A phenylalanine at the end of a beta strand marks the site on this target, a glutaredoxin from Nitrospinota, where the sequence used may represent only one domain. Its ring lies between a run of hydrophobic strand residues and a nearby loop and helix. The binder is a nanobody (VHH). All structures and binding effects described here come from computation, and none is an experimental measurement.

Target sequence: MKSISLIYSSSCPNYKPTRQMLEEIGLAFIEINQDDLHEGCFGKNFSSPTVLVDNDIVIFGGETDSSEGACTTNLPDNEELRNLLSGLT

Starting nanobody: QVKLEESGGGLVQAGRSLRLSCAASEHLRFIFALGWFRQAPGKERESVAVIRLVDDETSYADSVKGRFTISRDNAKKTLYLQMNSLKPEDTAVYYCAAAKSYRGPFDSWGQGTQVTVSS

This is the structural model for those sequences.
């Protein structure tokens, strides 16, 4: 069973539409709030938002250099996200 | 950083087949897609085949459709390009590459392997 993780920081509020899209699609997912993470913890060095499958495969977002404040650009719209995740429903 | 290394290139007669392999590091994580590219002398590098890791959806350049097949083996962390019905026009250095994000550039590259197709 594949797992979905939504990694985000409150400093990049564009994660909120992503959360809503995941909820509307009806896929279960785990939230990883970067505000609660220390440097070196899993999830810290990703842009916000990032969506991973099995904490391994990137759907969008992705790893950053360890610099702060990376907000994800090039977010998929609802149709694109459904296509990217279609094999998981 | 992802480390990629191609193998399987060589000299081959037109009409024959060749299979390229690309070994990825043990830490090939956080990747959106993998792909094969090629560059012939005096030409720009071009996309040949791409595979999306979430569902193995594939895409191909028109010039190779029906002849080339991209595939991967999760257990071995290996990317393949099966090249059938080779033509002299397929002569190029072939590279494997990785894209780290949706709509992002391919930003991790192998050193390349030469494929030469003689008539």
């Amino acid at each position: 069973m594949k797992s979905i993780s939504l990694i985000y920081s409150s400093s990049c509020p564009n994660y909120k539409p992503t959360r809503q899209m995941l909820e509307e699609i009806g896929l279960a997912f785990i939230e990883i709030n970067q505000d609660d993470l220390h440097e070196g913890c899993f999830g810290k060095n990703f842009s916000s938002p990032t969506v991973l499958v099995d904490n391994d495969i990137v759907i969008f977002g992705g790893e950053t250099d360890s610099s702060e404040g990376a907000c994800t650009t090039n977010l998929p719209d609802n149709e694109e996200l459904r296509n990217l995740l279609s094999g998981l429903t | 950083q992802v480390k990629l290394e191609e193998s399987g290139g060589g000299l081959v007669q037109a009409g024959r087949s060749l299979r390229l392999s690309c070994a990825a590091s043990e830490h090939l994580r956080f990747i959106f897609a993998l792909g094969w590219f090629r560059q012939a002398p005096g030409k720009e590098r071009e996309s040949v085949a791409v595979i999306r890791l979430v569902d193995d959806e594939t895409s191909y350049a028109d010039s190779v459709k029906g002849r080339f097949t991209i595939s991967r083996d999760n257990a071995k962390k290996t990317l393949y390009l099966q090249m059938n019905s080779l033509k002299p026009e397929d002569t190029a250095v072939y590279y494997c590459a990785a894209a780290k994000s949706y709509r992002g550039p391919f930003d991790s590259w192998g050193q390349g392997t030469q494929v030469t197709v003689s008539s």

Both chains are numbered sequentially, with no antibody numbering scheme. The phenylalanine is the target's F60, and the strand runs through its D56, I57, V58 and I59. The nanobody's CDR1 hydrogen-bonds to that strand backbone to backbone, CDR2 lies against its side chains and helix residues N83 and L84, and CDR3 covers F60, loop residues N74 and P76, and helix residue E80.

Every change is made in the nanobody. Each design is compared with the parent sequence, the best so far, and its changes are carried forward only if it ranks higher.

The first design, R29L, ranks far lower than the parent sequence. In CDR1, R29 donates a hydrogen bond to the backbone of the target's N55. Leucine has no side-chain donor, and the model can no longer place the nanobody with confidence. The long, polar arginine may help secure this end of the strand.

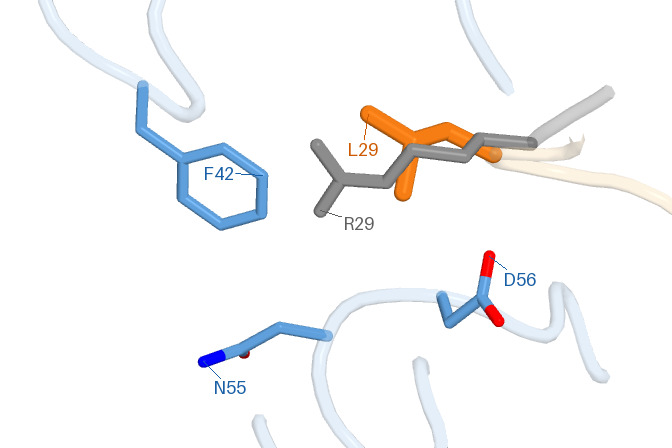
R29L near the target's F42, N55 and D56, with the old side chain in gray, the new one in orange and target residues in blue. Dashes in these pictures mark polar contacts in a single prediction; the text goes by what most predictions agree on, which may be fewer bonds.

D55N/K100T/R103E scores far below the parent sequence. The nanobody's D55, in CDR2, has no lasting contact, and K100 in CDR3 only grazes the target's V58, G61 and G62. R103 rests against the target's N74 and forms a salt bridge with E80. Glutamate could turn that attraction into repulsion, but any of the three changes may lie behind the uncertain pose that results.

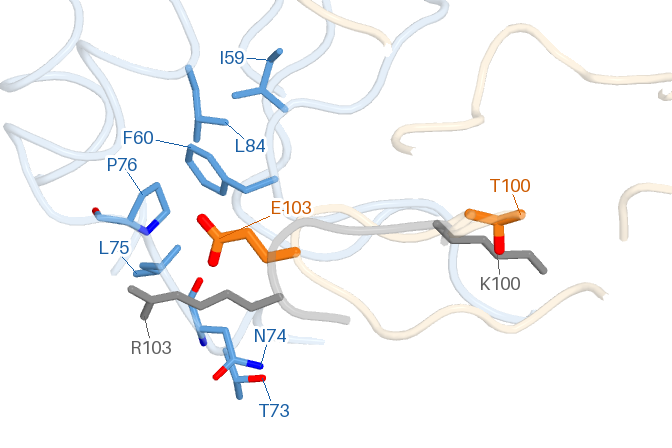
R103E and K100T laid onto the earlier design's pose, near the target's F60, N74, L75 and P76.

R29Y/F30K/R103D comes out far behind in the prediction. F30 in CDR1 nestles among the target's F42, F46, L52, D56 and E63, while its backbone bonds to D56. Lysine would bring a charge to a pocket with a hydrophobic wall. Both contacting arginines are replaced too, so the lack of a reliable pose has several possible causes.

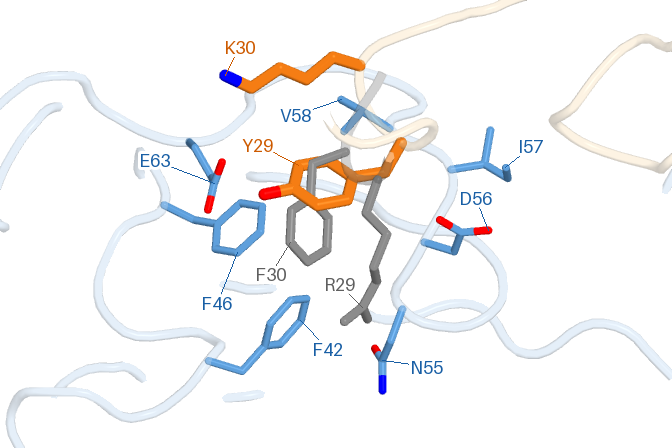
F30K and R29Y near the target's F42, F46, N55 and D56.

For F32V/L53Y/Y102H, the predicted effect is strongly negative. F32 in CDR1 lies against the target's I59 and L84, and the nanobody's L53 in CDR2 meets I57. Y102 in CDR3 covers F60, P76, E80 and L84 and hydrogen-bonds to E80. Valine and histidine offer less nonpolar surface, and tyrosine may crowd I57. No dependable complex emerges to separate these possibilities.

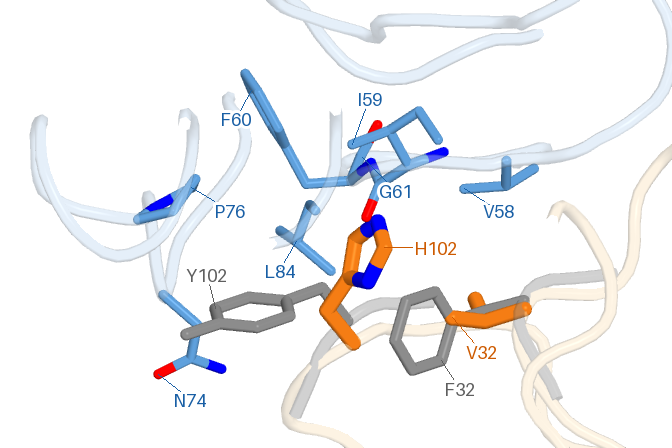
Y102H and F32V laid onto the earlier design's pose, near the target's I59, F60, P76 and L84.

F32M/S101W/R103D also ranks far lower, with no settled binding mode. Methionine swaps the flat ring against the target's I59 and L84 for a flexible chain. S101 in CDR3 only brushes the target's V58 and G61, yet a light contact need not mean there is room for tryptophan. Aspartate again brings a negative charge toward E80.

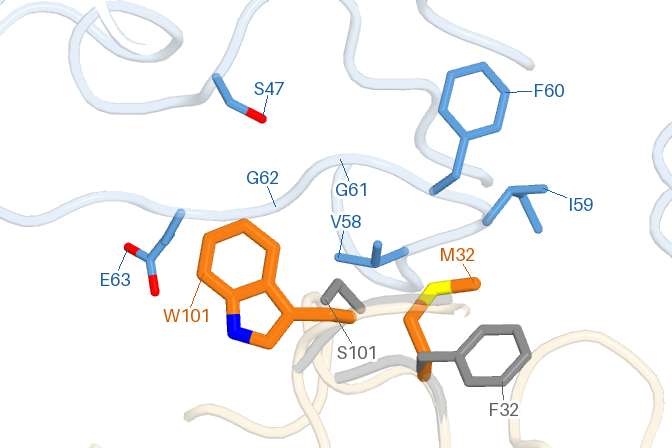
S101W and F32M laid onto the earlier design's pose, near the target's V58, I59, F60 and G61.

R29T/F30L/R52Y scores far below the parent sequence. The nanobody's R52, in CDR2, hydrogen-bonds to the target's N83 and leans on L84, a dual role suited to arginine's polar tip and aliphatic stem. Tyrosine is more rigid, threonine is probably too short to reach the target's N55, and leucine is smaller than the F30 ring. The pose becomes uncertain, and no single change can be blamed.

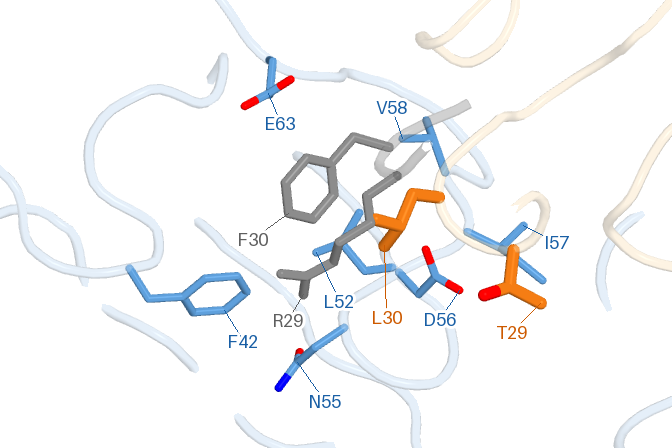
F30L and R29T laid onto the earlier design's pose, near the target's F42, L52, N55 and D56.

With F30W/F32I/S101T, the prediction falls far behind and offers no trustworthy placement. Tryptophan keeps an aromatic ring for the target's F42 and F46 but needs more space. Isoleucine, facing I59 and L84, and threonine, beside G61, both add a branch next to the backbone. Broad chemical character is preserved, so shape may be the difficulty.

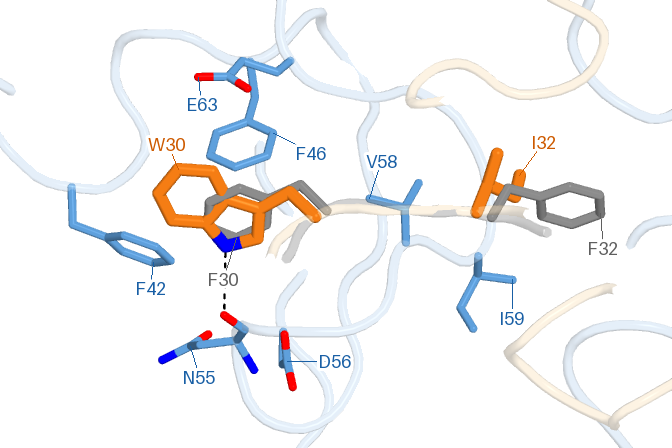
F30W and F32I near the target's F42, F46, V58 and I59.

F30N on its own has a large negative predicted effect. Asparagine puts a small polar amide where the ring met the target's F42, F46 and L52. It could in principle still make the backbone bond to D56, yet the model finds no convincing complex. This suggests that the side chain's hydrophobic contact helps hold CDR1 in place.

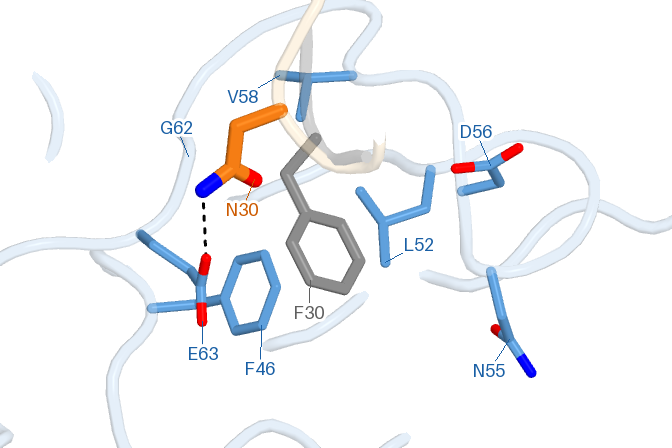
F30N near the target's F46, L52, D56 and E63.

Another single change, F32I, ranks far lower. Isoleucine is hydrophobic like phenylalanine, but the nanobody loses its well-defined position. A shorter, branched side chain probably cannot span the target's I59 and L84 as a ring does. That reading also fits the earlier valine design, and methionine likewise lacks the flat ring.

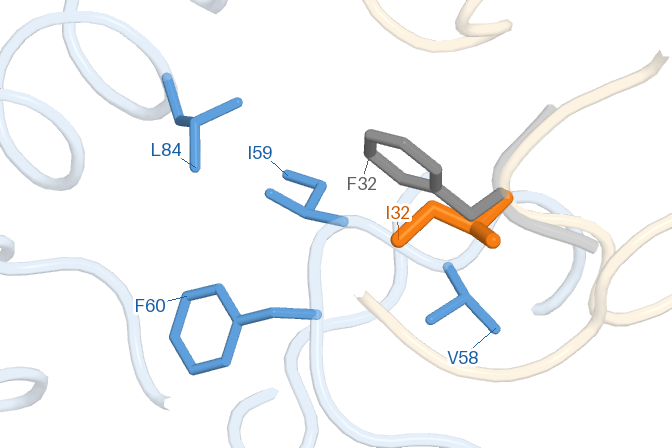
F32I near the target's V58, I59, F60 and L84.

F30L scores below the parent sequence, though by less than F30N. Leucine keeps the contacts with the target's F46, L52, D56 and E63 and the backbone bond to D56, but no longer reaches F42. The nanobody's F32 picks up a contact with V58. Hydrophobic bulk seems enough to preserve the pose, while phenylalanine fills the pocket more completely.

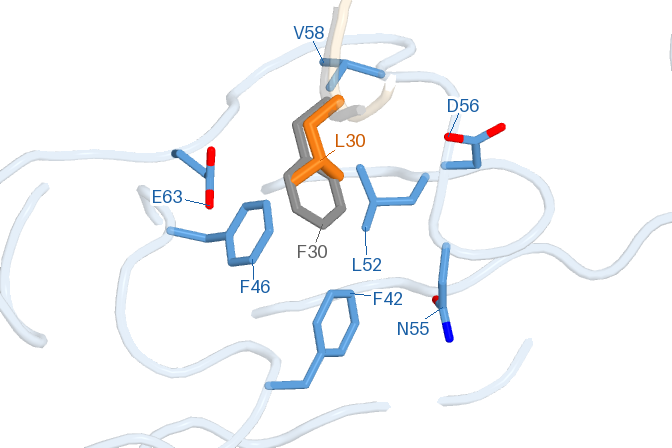
F30L near the target's F42, F46, L52 and D56.

K100N comes out far behind in the prediction, and its placement is unreliable. The lysine has only glancing contact with the target's V58, G61 and G62, so the contacts do not explain the loss. An effect on the shape of CDR3 is possible.

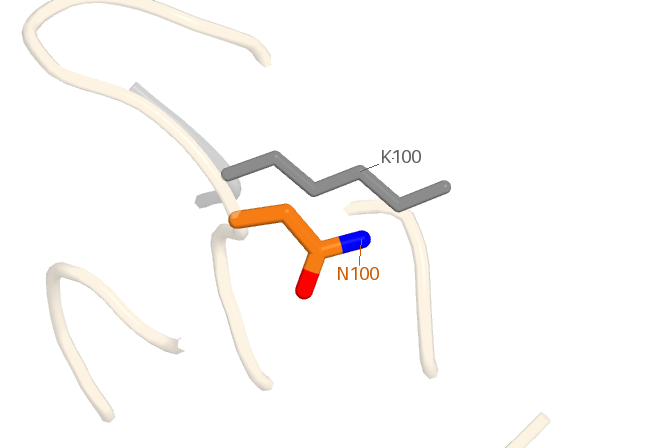
K100N, with no target residue close enough to be drawn.

I31V/F32Y/Y102F ranks higher and becomes the parent sequence. In CDR1, V31 keeps the backbone bond that I31 made with the target's V58. Y32 retains a ring against I59 and L84 and also touches V58. F102 gives up the hydrogen bond to E80, but still covers F60, P76, E80 and L84 and now reaches L75. Broader nonpolar contact may outweigh the lost bond, although the credit cannot be divided among the three changes.

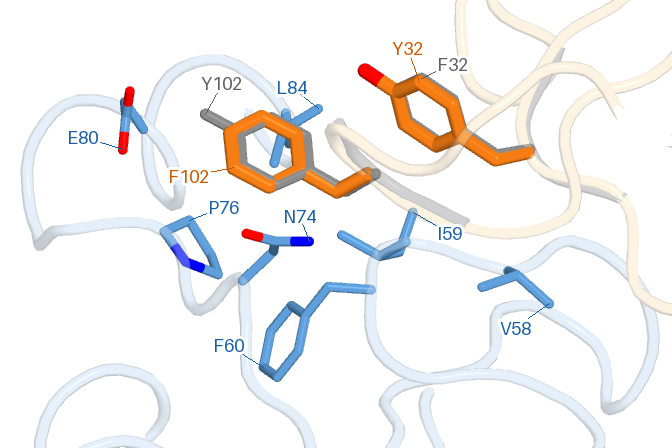
Y102F and F32Y near the target's V58, I59, F60, P76, E80 and L84.

F30R/V54W/S101F scores far below this parent sequence. Arginine puts a charge into the pocket by the target's F42 and F46, and tryptophan greatly enlarges V54, the CDR2 residue against I59. S101 now hydrogen-bonds to the backbone of the target's G61, which a phenylalanine side chain cannot do. Any of these could account for the poorly determined complex.

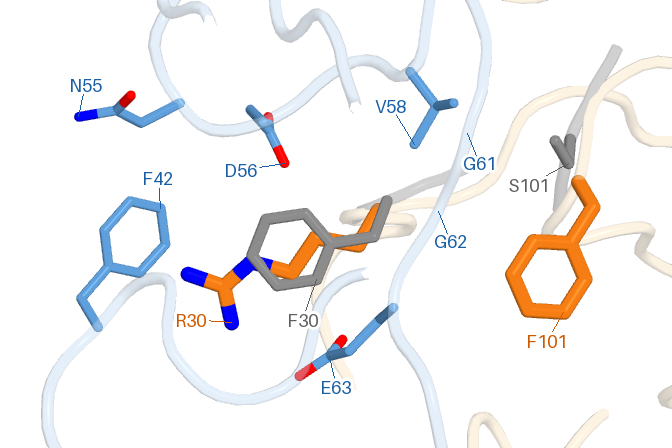
F30R and S101F near the target's F42, D56, G61 and E63.

The predicted effect of F30L/L53D/F102D is strongly negative, and no clear pose survives. F30L already carries a cost by itself. The aspartates put charges against the target's I57 and into the patch formed by F60, L75, P76 and L84. Burying carboxylates there is likely to be expensive, particularly with the target's E80 nearby.

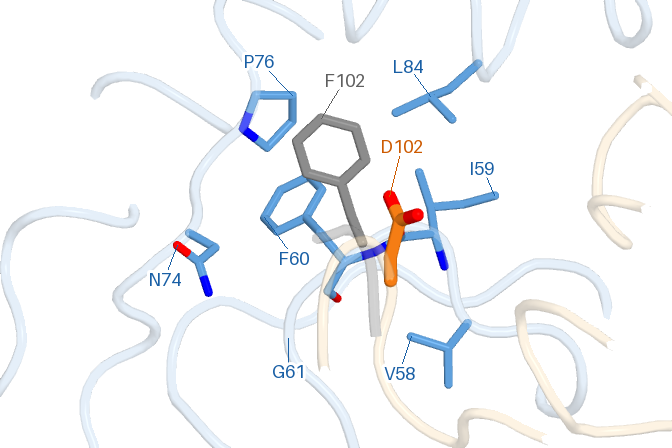
F102D laid onto the earlier design's pose, near the target's F60, N74, P76 and L84.

F30Y/R52S/F102L ranks far lower, again without a secure placement. Tyrosine adds a hydroxyl in the pocket by the target's F42 and F46. Serine is probably too short to reach N83 and L84 as arginine does, and leucine removes the ring over F60. The changes come together, so this is no clean test of tyrosine at position 30.

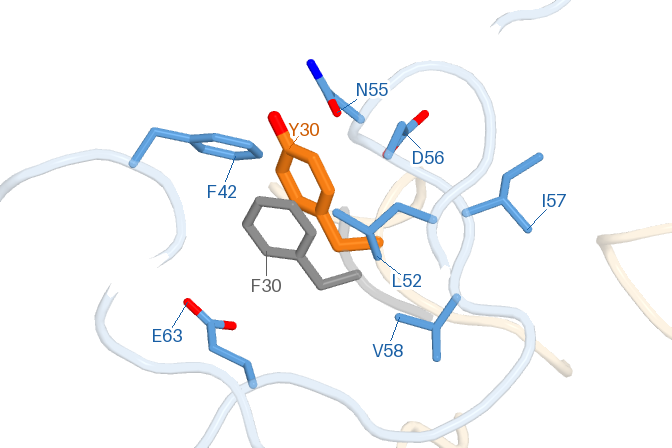
F30Y laid onto the earlier design's pose, near the target's F42, L52, D56 and E63.

F102W comes out ahead in the prediction and is carried forward. Tryptophan keeps the contacts with the target's F60, L75, P76, E80 and L84 and extends to N74, while the neighbouring R103 gains a backbone hydrogen bond to N74. Because this change stands alone, the gain belongs to it. The broad indole probably covers this patch more fully, which is consistent with the poor showing of designs carrying histidine, leucine or aspartate here.

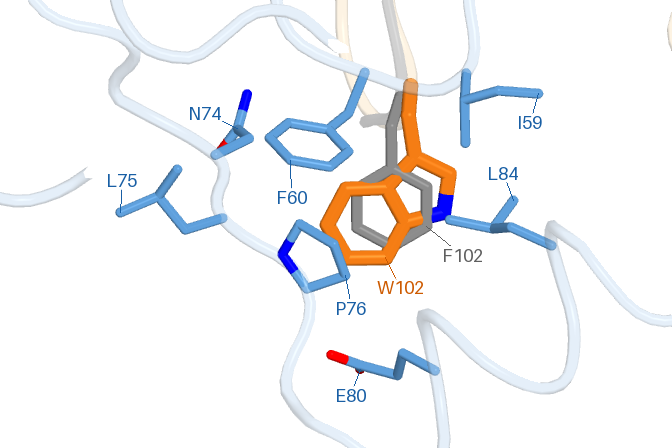
F102W near the target's F60, N74, L75, P76, E80 and L84.

V31I/W102Y/D107S scores below the parent sequence. I31 keeps the backbone bond to the target's V58, and position 107 in CDR3 makes no persistent contact with either side chain. Tyrosine restores the hydrogen bond to E80 but loses close nonpolar contact with L75 and E80. The bonds from the nanobody's R52 to N83 and from S101 to G61 also disappear. The smaller ring is the likeliest cause, though it is not isolated here.

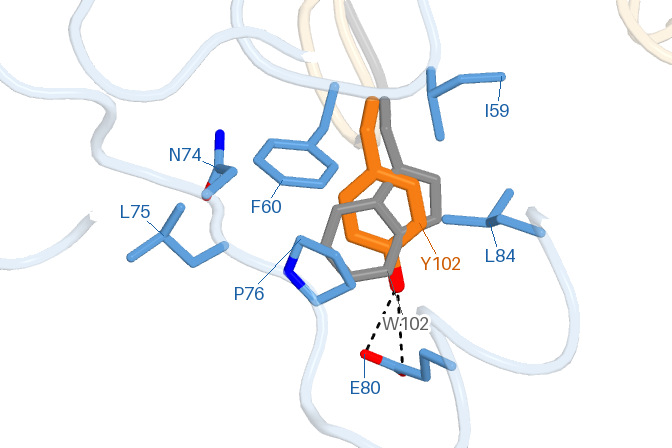
W102Y near the target's F60, L75, P76, E80 and L84.

L28I ranks about level with the parent sequence, so it is not kept. Leucine and isoleucine alike only skim the target's D56 from this CDR1 position. At the fringe of the interface, moving a branch point appears to matter little.

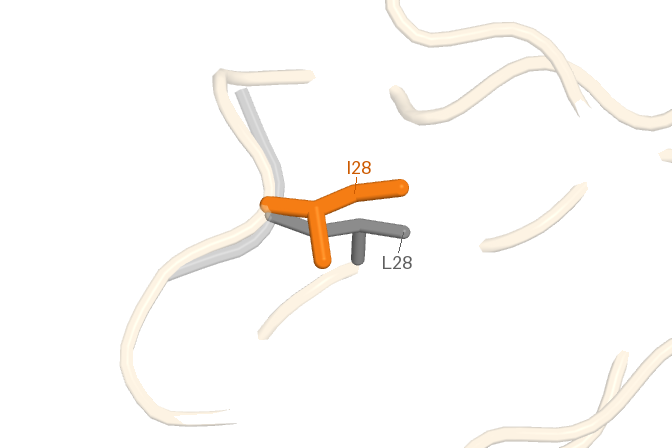
L28I, with no target residue close enough to be drawn.

For K100Y/R103G/D107S the predicted effect is positive, and all three changes are kept. Y100 grazes the target's V58, G61 and G62 much as lysine did, and S107 stays out of steady contact. G103 loses the salt bridge to E80 and the side-chain contact with N74 but keeps the backbone bond to N74. Elsewhere, W102 gains a backbone-to-backbone bond with the target's I59, and the nanobody's V54 meets the target's V53.

Glycine may let CDR3 settle closer to the strand, though none of these changes is tested alone. The salt bridge is evidently dispensable in this setting. If position 103 contributed to the losses with glutamate and aspartate, repulsion from E80 is therefore a better explanation than the missing bridge alone.

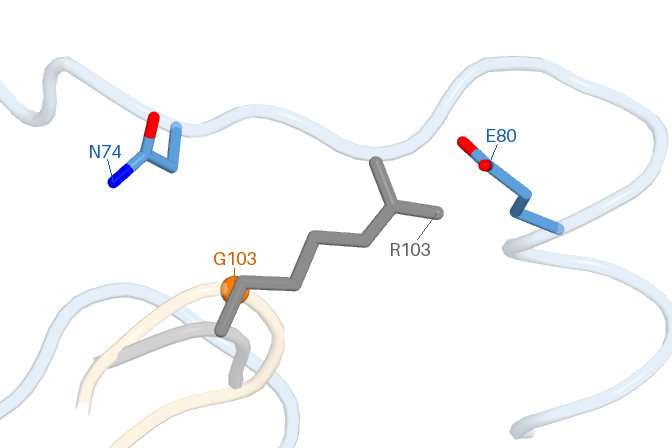
R103G near the target's N74 and E80.

This design is the best overall. It carries I31V/F32Y/K100Y/Y102W/R103G/D107S relative to the start, ranks far higher than the start, and has a confidently predicted interface.

Final nanobody: QVKLEESGGGLVQAGRSLRLSCAASEHLRFVYALGWFRQAPGKERESVAVIRLVDDETSYADSVKGRFTISRDNAKKTLYLQMNSLKPEDTAVYYCAAAYSWGGPFSSWGQGTQVTVSS

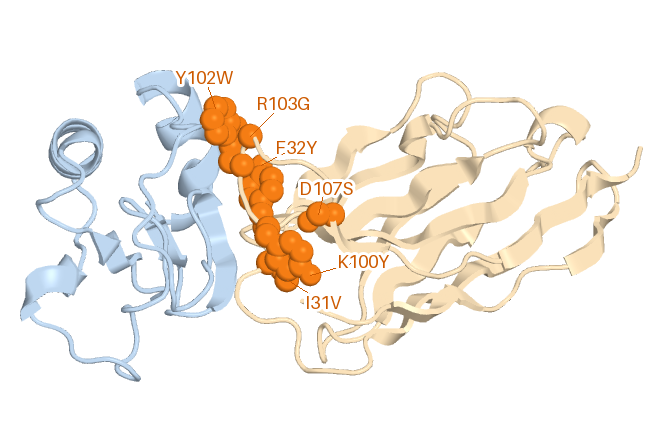
The whole final complex, with the target in pale blue, the nanobody in pale orange and the side chains that differ from the start as orange spheres.

Against this target, the predictions favor a binder that pairs its backbone with the exposed strand and sets aromatic rings along it. Nanobody positions 30, 31 and 102 bond to the backbone of the target's D56, V58 and I59. Position 30 does best with phenylalanine, which reaches F42 as well as F46 and L52. Position 32 favors phenylalanine or tyrosine across I59 and L84, and position 102 favors tryptophan over F60, L75 and P76, even without a hydrogen bond to E80.

Around these rings, the best design keeps R29 for the backbone of the target's N55, R52 for N83 and L84, and a small serine at 101 for G61. Its L53 and V54 provide modest hydrophobic side chains against I57 and I59, and G103 meets N74 through its backbone. Of these supporting positions, only 29 is tested alone.

The predictions argue most directly against leucine at 29, a smaller or polar residue at 30, isoleucine at 32 and asparagine at 100. Combined changes also suggest avoiding charges on the hydrophobic patches, acids facing the target's E80, and bulky side chains at 101.